Designing a nanobody against a DNA repair methyltransferase

The target is methylated-DNA--[protein]-cysteine S-methyltransferase from [Eubacterium] brachy, possibly just one domain of it.

Target sequence: MLNRKEVVNFETAVIETPIGYMRIRGYRNEITEIAYLRDSWEKEKDYVESLGFQELCVHCNFRIFVAKDEEYSDHSTVIEAAFELCEYFHGERKEFSVEICIDENSEFRKSTYEELKNIPYGETRTYGEIAEKVGNKKSSQAVGQSMKRNKIAILLPCHRVIGGGGKLTGYEGGLDRKKFLLNLEKTERKL

Starting nanobody, numbered sequentially along the chain: QVQLVETGGGLVQAGGSLRLSCAASGNGFTIINMGWFRQAPGKQRELVAAINDGGIIRYADSVKGRFTISRDNTKGSVYLQMNSLKPEDTAVYYCAAIARDEDGRYHLYWGRGTQVTVSS

All structures and changes in binding described here are computed predictions, not measurements.

The first step makes two mutations in the binder, N33T in CDR1 and R58T in CDR2. N33 rests against the target's C57, and R58 forms a salt bridge with the target's E55. Predicted binding is stronger, and the pair becomes the running best. T33 keeps the contact with C57, while T58 hydrogen-bonds to E55. A short polar side chain seems sufficient beside this glutamate, though either mutation could be behind the gain.

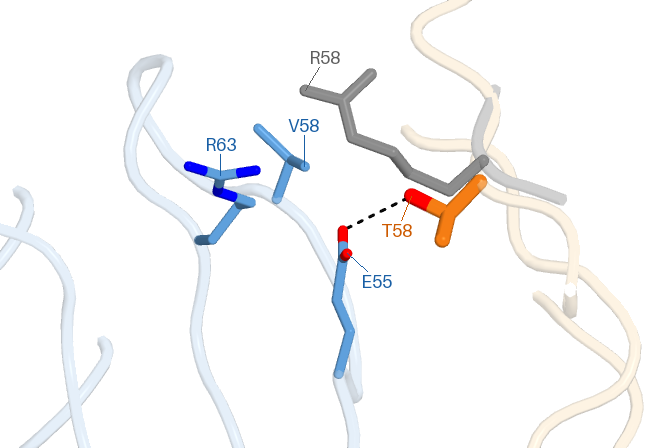
R58T near the target's E55, V58 and R63, with the old side chain in gray, the new one in orange and target residues in blue. Throughout, dashed lines are the polar contacts of just the one model drawn; the description keeps to bonds found in a majority of the models.

Next come N52L in CDR2 and Y109F in CDR3. N52 hydrogen-bonds to the backbone of the target's V58, and Y109 has no lasting contact. The pair comes out behind in the prediction. L52 lies against the target's C57 and V58, and F109 against its H75. Leucine's side chain cannot hydrogen-bond, which may cost more than these contacts return.

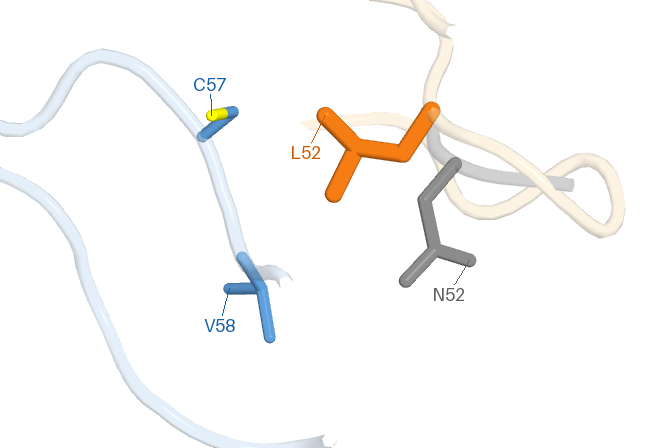
N52L beside the target's C57 and V58.

Y106Q changes a CDR3 tyrosine that lies against E80 and F83 on a target helix and hydrogen-bonds to E87. Predicted binding is much weaker, and the model cannot place the binder reliably. No contacts can be read, but a flexible, polar glutamine is plausibly a poor partner for the hydrophobic ring of F83.

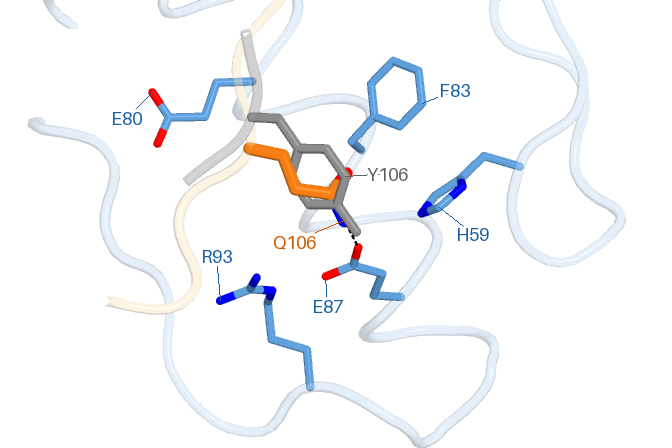
Y106Q with the target's H59, E80, F83, E87 and R93.

E102P replaces a CDR3 glutamate that has no persistent contact with the target. It comes out ahead in the prediction and joins the running best. P102 stays clear of the target too, though the binder's W110 gains a hydrogen bond to the backbone of the target's Y72. Proline may stiffen the loop, or it may help to shed a negative charge near a largely acidic site.

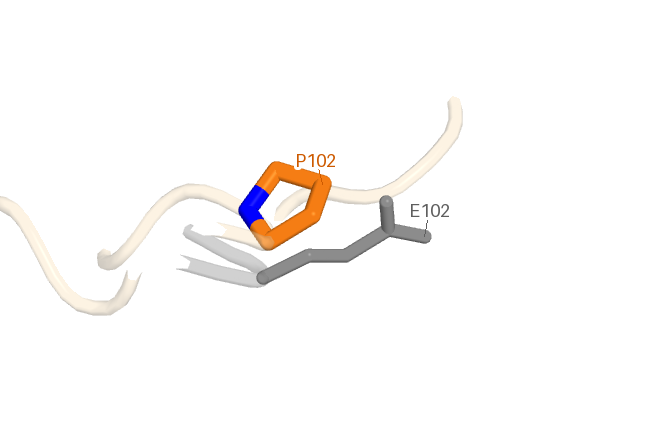
E102P, with no target residue near enough to draw.

R105K and Y106L alter CDR3 together. R105 forms a salt bridge with the target's E80 and a hydrogen bond with S97. Y106, in the running best, lies against E80, F83 and E87 and hydrogen-bonds to H59 and E87. Predicted binding is about the same, so neither is kept. K105 only grazes E80, while L106 still covers E80 and F83. The binder also shifts, and its D61 forms a salt bridge with the target's K45, perhaps offsetting the lost bonds.

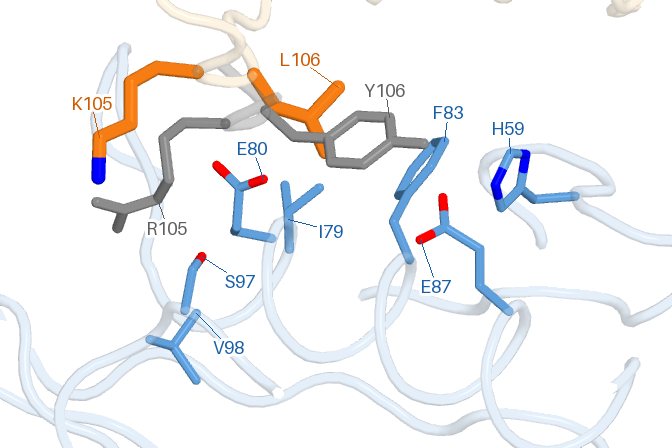
Y106L and R105K near the target's H59, E80, F83, E87 and S97.

Y106F removes only the hydroxyl, the tyrosine's link to the target's H59 and E87. The prediction puts this design behind. F106 lies against E80, F83, E84 and E87, and the binder's R100 gains a salt bridge with E87. The lost hydrogen bonds may matter in this setting, but they cannot be essential, since the leucine design held level without them.

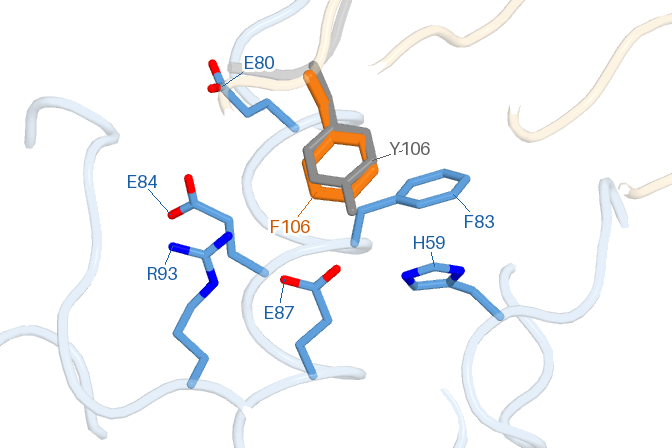
Y106F among the target's H59, E80, F83, E84, E87 and R93.

A50E and N52E put two acids into CDR2. A50 just brushes the target's L56, and N52 bonds to the backbone of the target's V58. Predicted binding is far weaker. E50 touches C57 but sits close to the target's negative E55, and E52 rests on V58 without the hydrogen bond. Charge repulsion and the missing bond are both likely costs.

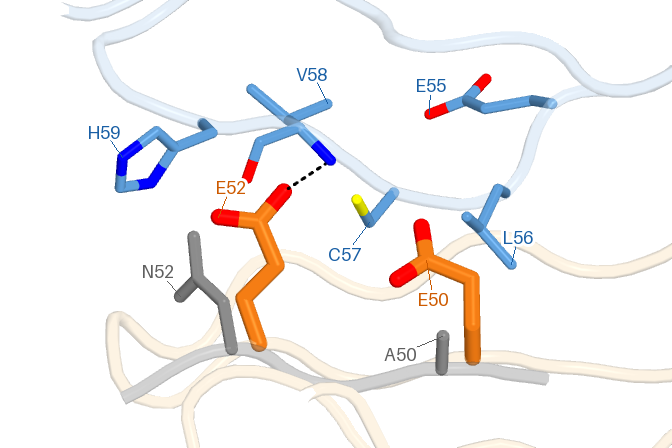
A50E and N52E along the target's E55, L56, C57, V58 and H59.

D103N neutralizes a CDR3 aspartate that does not engage the target. The prediction is essentially unchanged, and the running best stays. N103 makes no lasting contact either. Removing a negative charge from this loop is apparently not enough in itself.

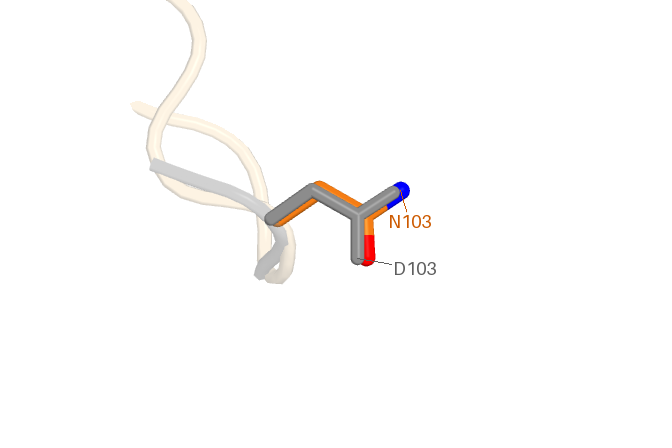
D103N, with no target residue in drawing range.

The next step combines I56T and T58Q in CDR2. The binder's I56 leans on the target's V58, and its T58 hydrogen-bonds to E55. This design comes out behind in the prediction. Q58 preserves the bond to E55, but the smaller, more polar T56 loses touch with the target. That lost hydrophobic contact is the likelier cause, although it is not tested separately.

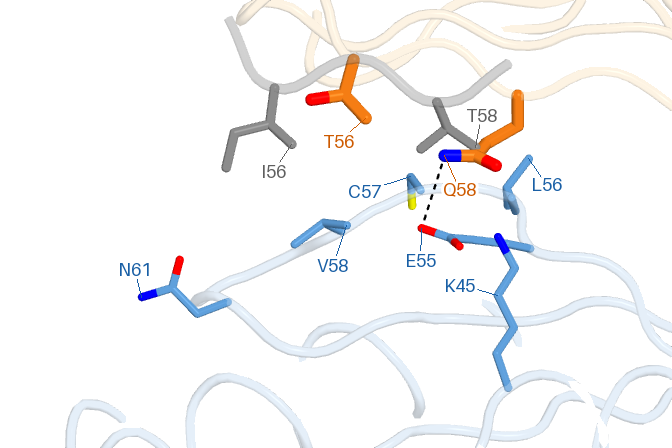
T58Q and I56T near the target's E55, L56, C57 and V58.

I56T now appears with Y106R, replacing both the isoleucine on the target's V58 and the tyrosine on its helix. Predicted binding is much weaker. R106 forms salt bridges with E80 and E87 but approaches the target's positive R93. T56 again makes no contact, and the binder's N52 and T58 lose their hydrogen bonds. The new salt bridges seem unable to make up for the repulsion and a loosened CDR2.

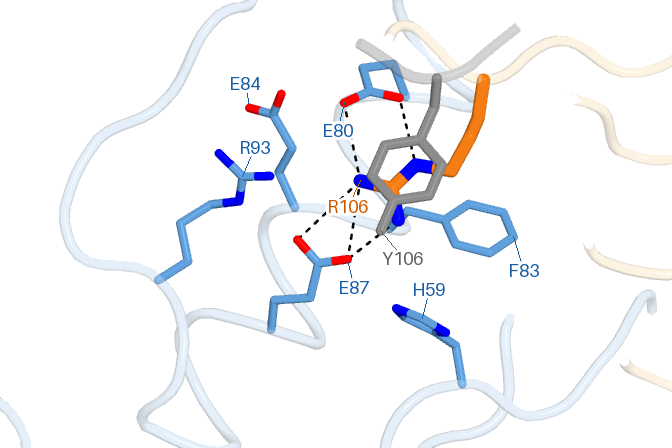
Y106R with the target's E80, F83, E87 and R93.

A50K and Y106W enlarge the alanine that skims the target's L56 and the tyrosine over its F83. The design falls far behind in the prediction. K50 forms a salt bridge with E55, and W106 touches H59 and F83 and bonds to E87, but leaves E80. The binder's F37, N52 and I56 lose their contacts with the target's L56 and V58, suggesting that added bulk at one or both positions unseats it.

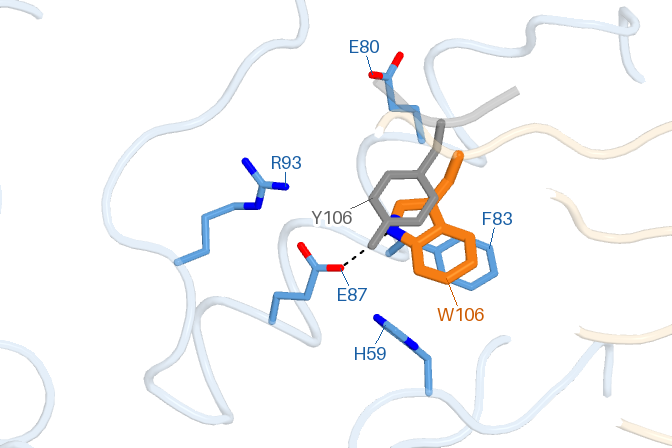
Y106W with the target's H59, E80, F83, E87 and R93.

Y106P replaces the same tyrosine, which also bonds through its backbone to the target's E80. Predicted binding is weaker. P106 touches F83 and E84, but proline has no backbone NH to donate, and the bond to E80 disappears along with those to H59 and E87. These losses probably explain the decline.

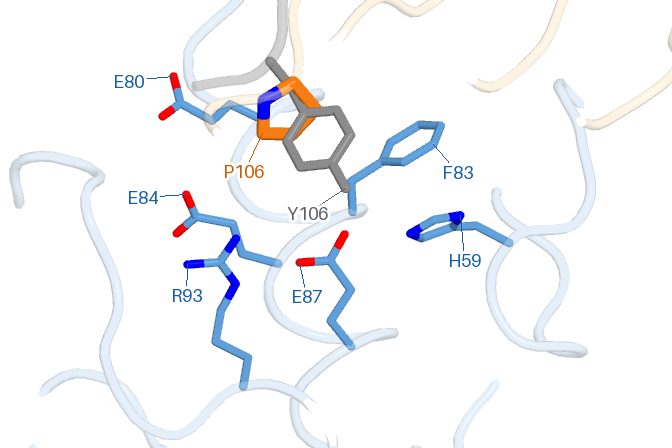
Y106P with the target's H59, E80, F83, E84 and E87.

R105T shortens the CDR3 arginine that pairs with the target's E80 and bonds to S97. It comes out far behind in the prediction. T105 scarcely reaches E80. The earlier lysine also made little contact, yet that design held level, so a positive charge near this acidic surface may matter more than the particular salt bridge.

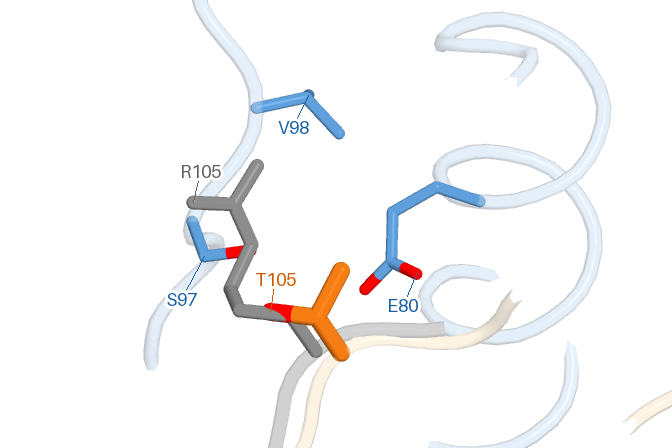
R105T near the target's E80, S97 and V98.

T58V and D103S change the CDR2 threonine bonded to the target's E55 and the CDR3 aspartate that touches nothing. Predicted binding holds level, and neither is kept. The binder's V58 rests on E55 without a hydrogen bond, and S103 remains out of contact. The threonine's hydroxyl thus appears dispensable.

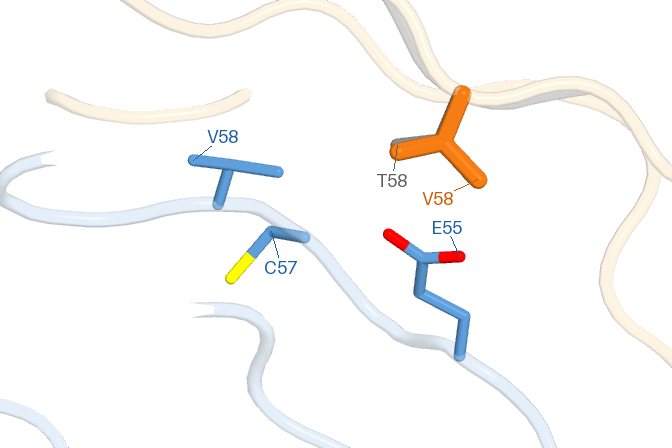
T58V beside the target's E55, C57 and V58.

I98V trims a CDR3 isoleucine that sits against the target's F83. The prediction shows no real difference, and isoleucine stays. Valine still reaches F83, so either branched hydrophobic side chain seems to serve.

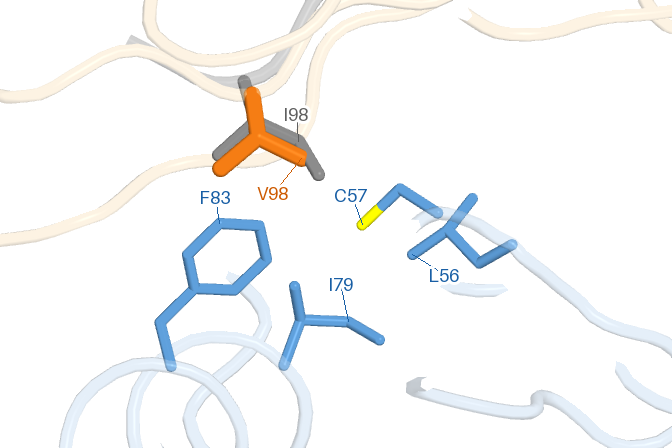
I98V among the target's L56, C57, I79 and F83.

H107S and Y109R change the CDR3 residues facing the target's H75. H107 lies against it and hydrogen-bonds to it, while Y109 only brushes it. The result is weaker predicted binding. R109 gains a salt bridge with D74, but S107 hardly meets the target, and the binder's Y106 loses its backbone bond to E80. The histidine may help hold this stretch of loop in place.

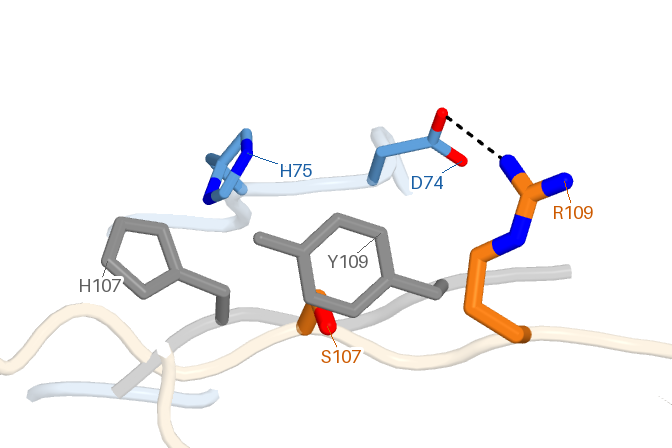
H107S and Y109R by the target's D74 and H75.

D101T is paired with Y106F, both in CDR3. D101 has no regular contact, while Y106 lies on the target's helix, bonded to H59 and E87. The pair comes out ahead in the prediction and is kept. T101 stays off the target, F106 lies against H59, E80, F83, E84 and E87, and the binder's R100 again pairs with E87. Because Y106F alone fell behind, D101T makes the difference here. Its contacts do not show why, though it may alter the loop's shape or local charge.

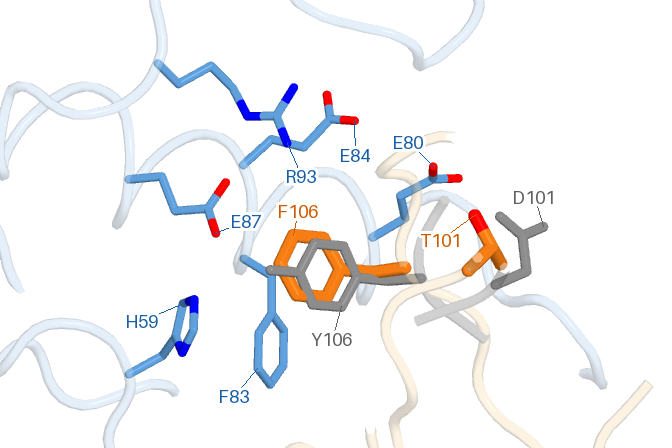
Y106F and D101T, with the target's H59, E80, F83, E84, E87 and R93.

This design, carrying N33T, R58T, D101T, E102P and Y106F, is the best overall. Its predicted binding is much stronger than the starting nanobody's, and its interface is modelled with confidence.

Final sequence: QVQLVETGGGLVQAGGSLRLSCAASGNGFTIITMGWFRQAPGKQRELVAAINDGGIITYADSVKGRFTISRDNTKGSVYLQMNSLKPEDTAVYYCAAIARTPDGRFHLYWGRGTQVTVSS

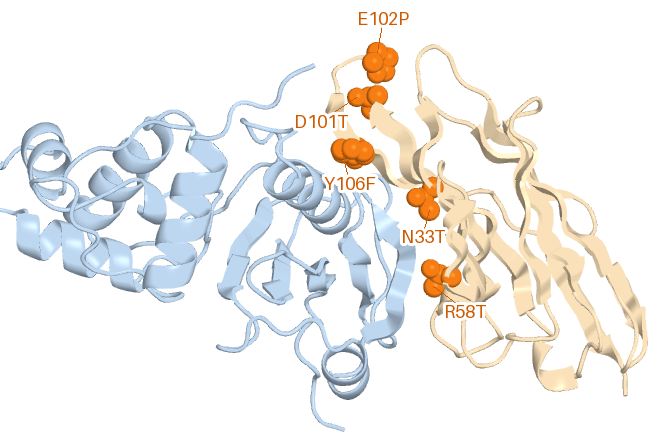
The final complex, with the target in pale blue, the binder in pale orange and the mutated side chains as orange spheres.

The predictions favor a binder that holds the target's helix around E80, F83 and E87, its strand from Q54 to H59, and its loop from Y72 to H75. On the helix, they favor a positive residue at binder position 105, preferably arginine, and a branched hydrophobic one at 98. Position 106 suits tyrosine, or phenylalanine when T101 accompanies it, and leucine is tolerated alongside K105.

Along the strand, the favored binder keeps a small residue at 50, asparagine at 52 to bond with the target's backbone, and isoleucine at 56. Threonine serves at 33, and threonine or valine at 58. Against the target's loop it keeps H107, with L108 and W110 bonding to the backbone. Proline at 102 and threonine at 101 help in the predictions without touching the target.

The changes to avoid, some tested only in pairs, are large charged residues at 50, loss of the asparagine at 52, short polar residues at 56, 105 or 107, and glutamine, arginine, tryptophan or proline at 106. In these predictions, a new salt bridge does not rescue a design that gives up the contacts already seating it.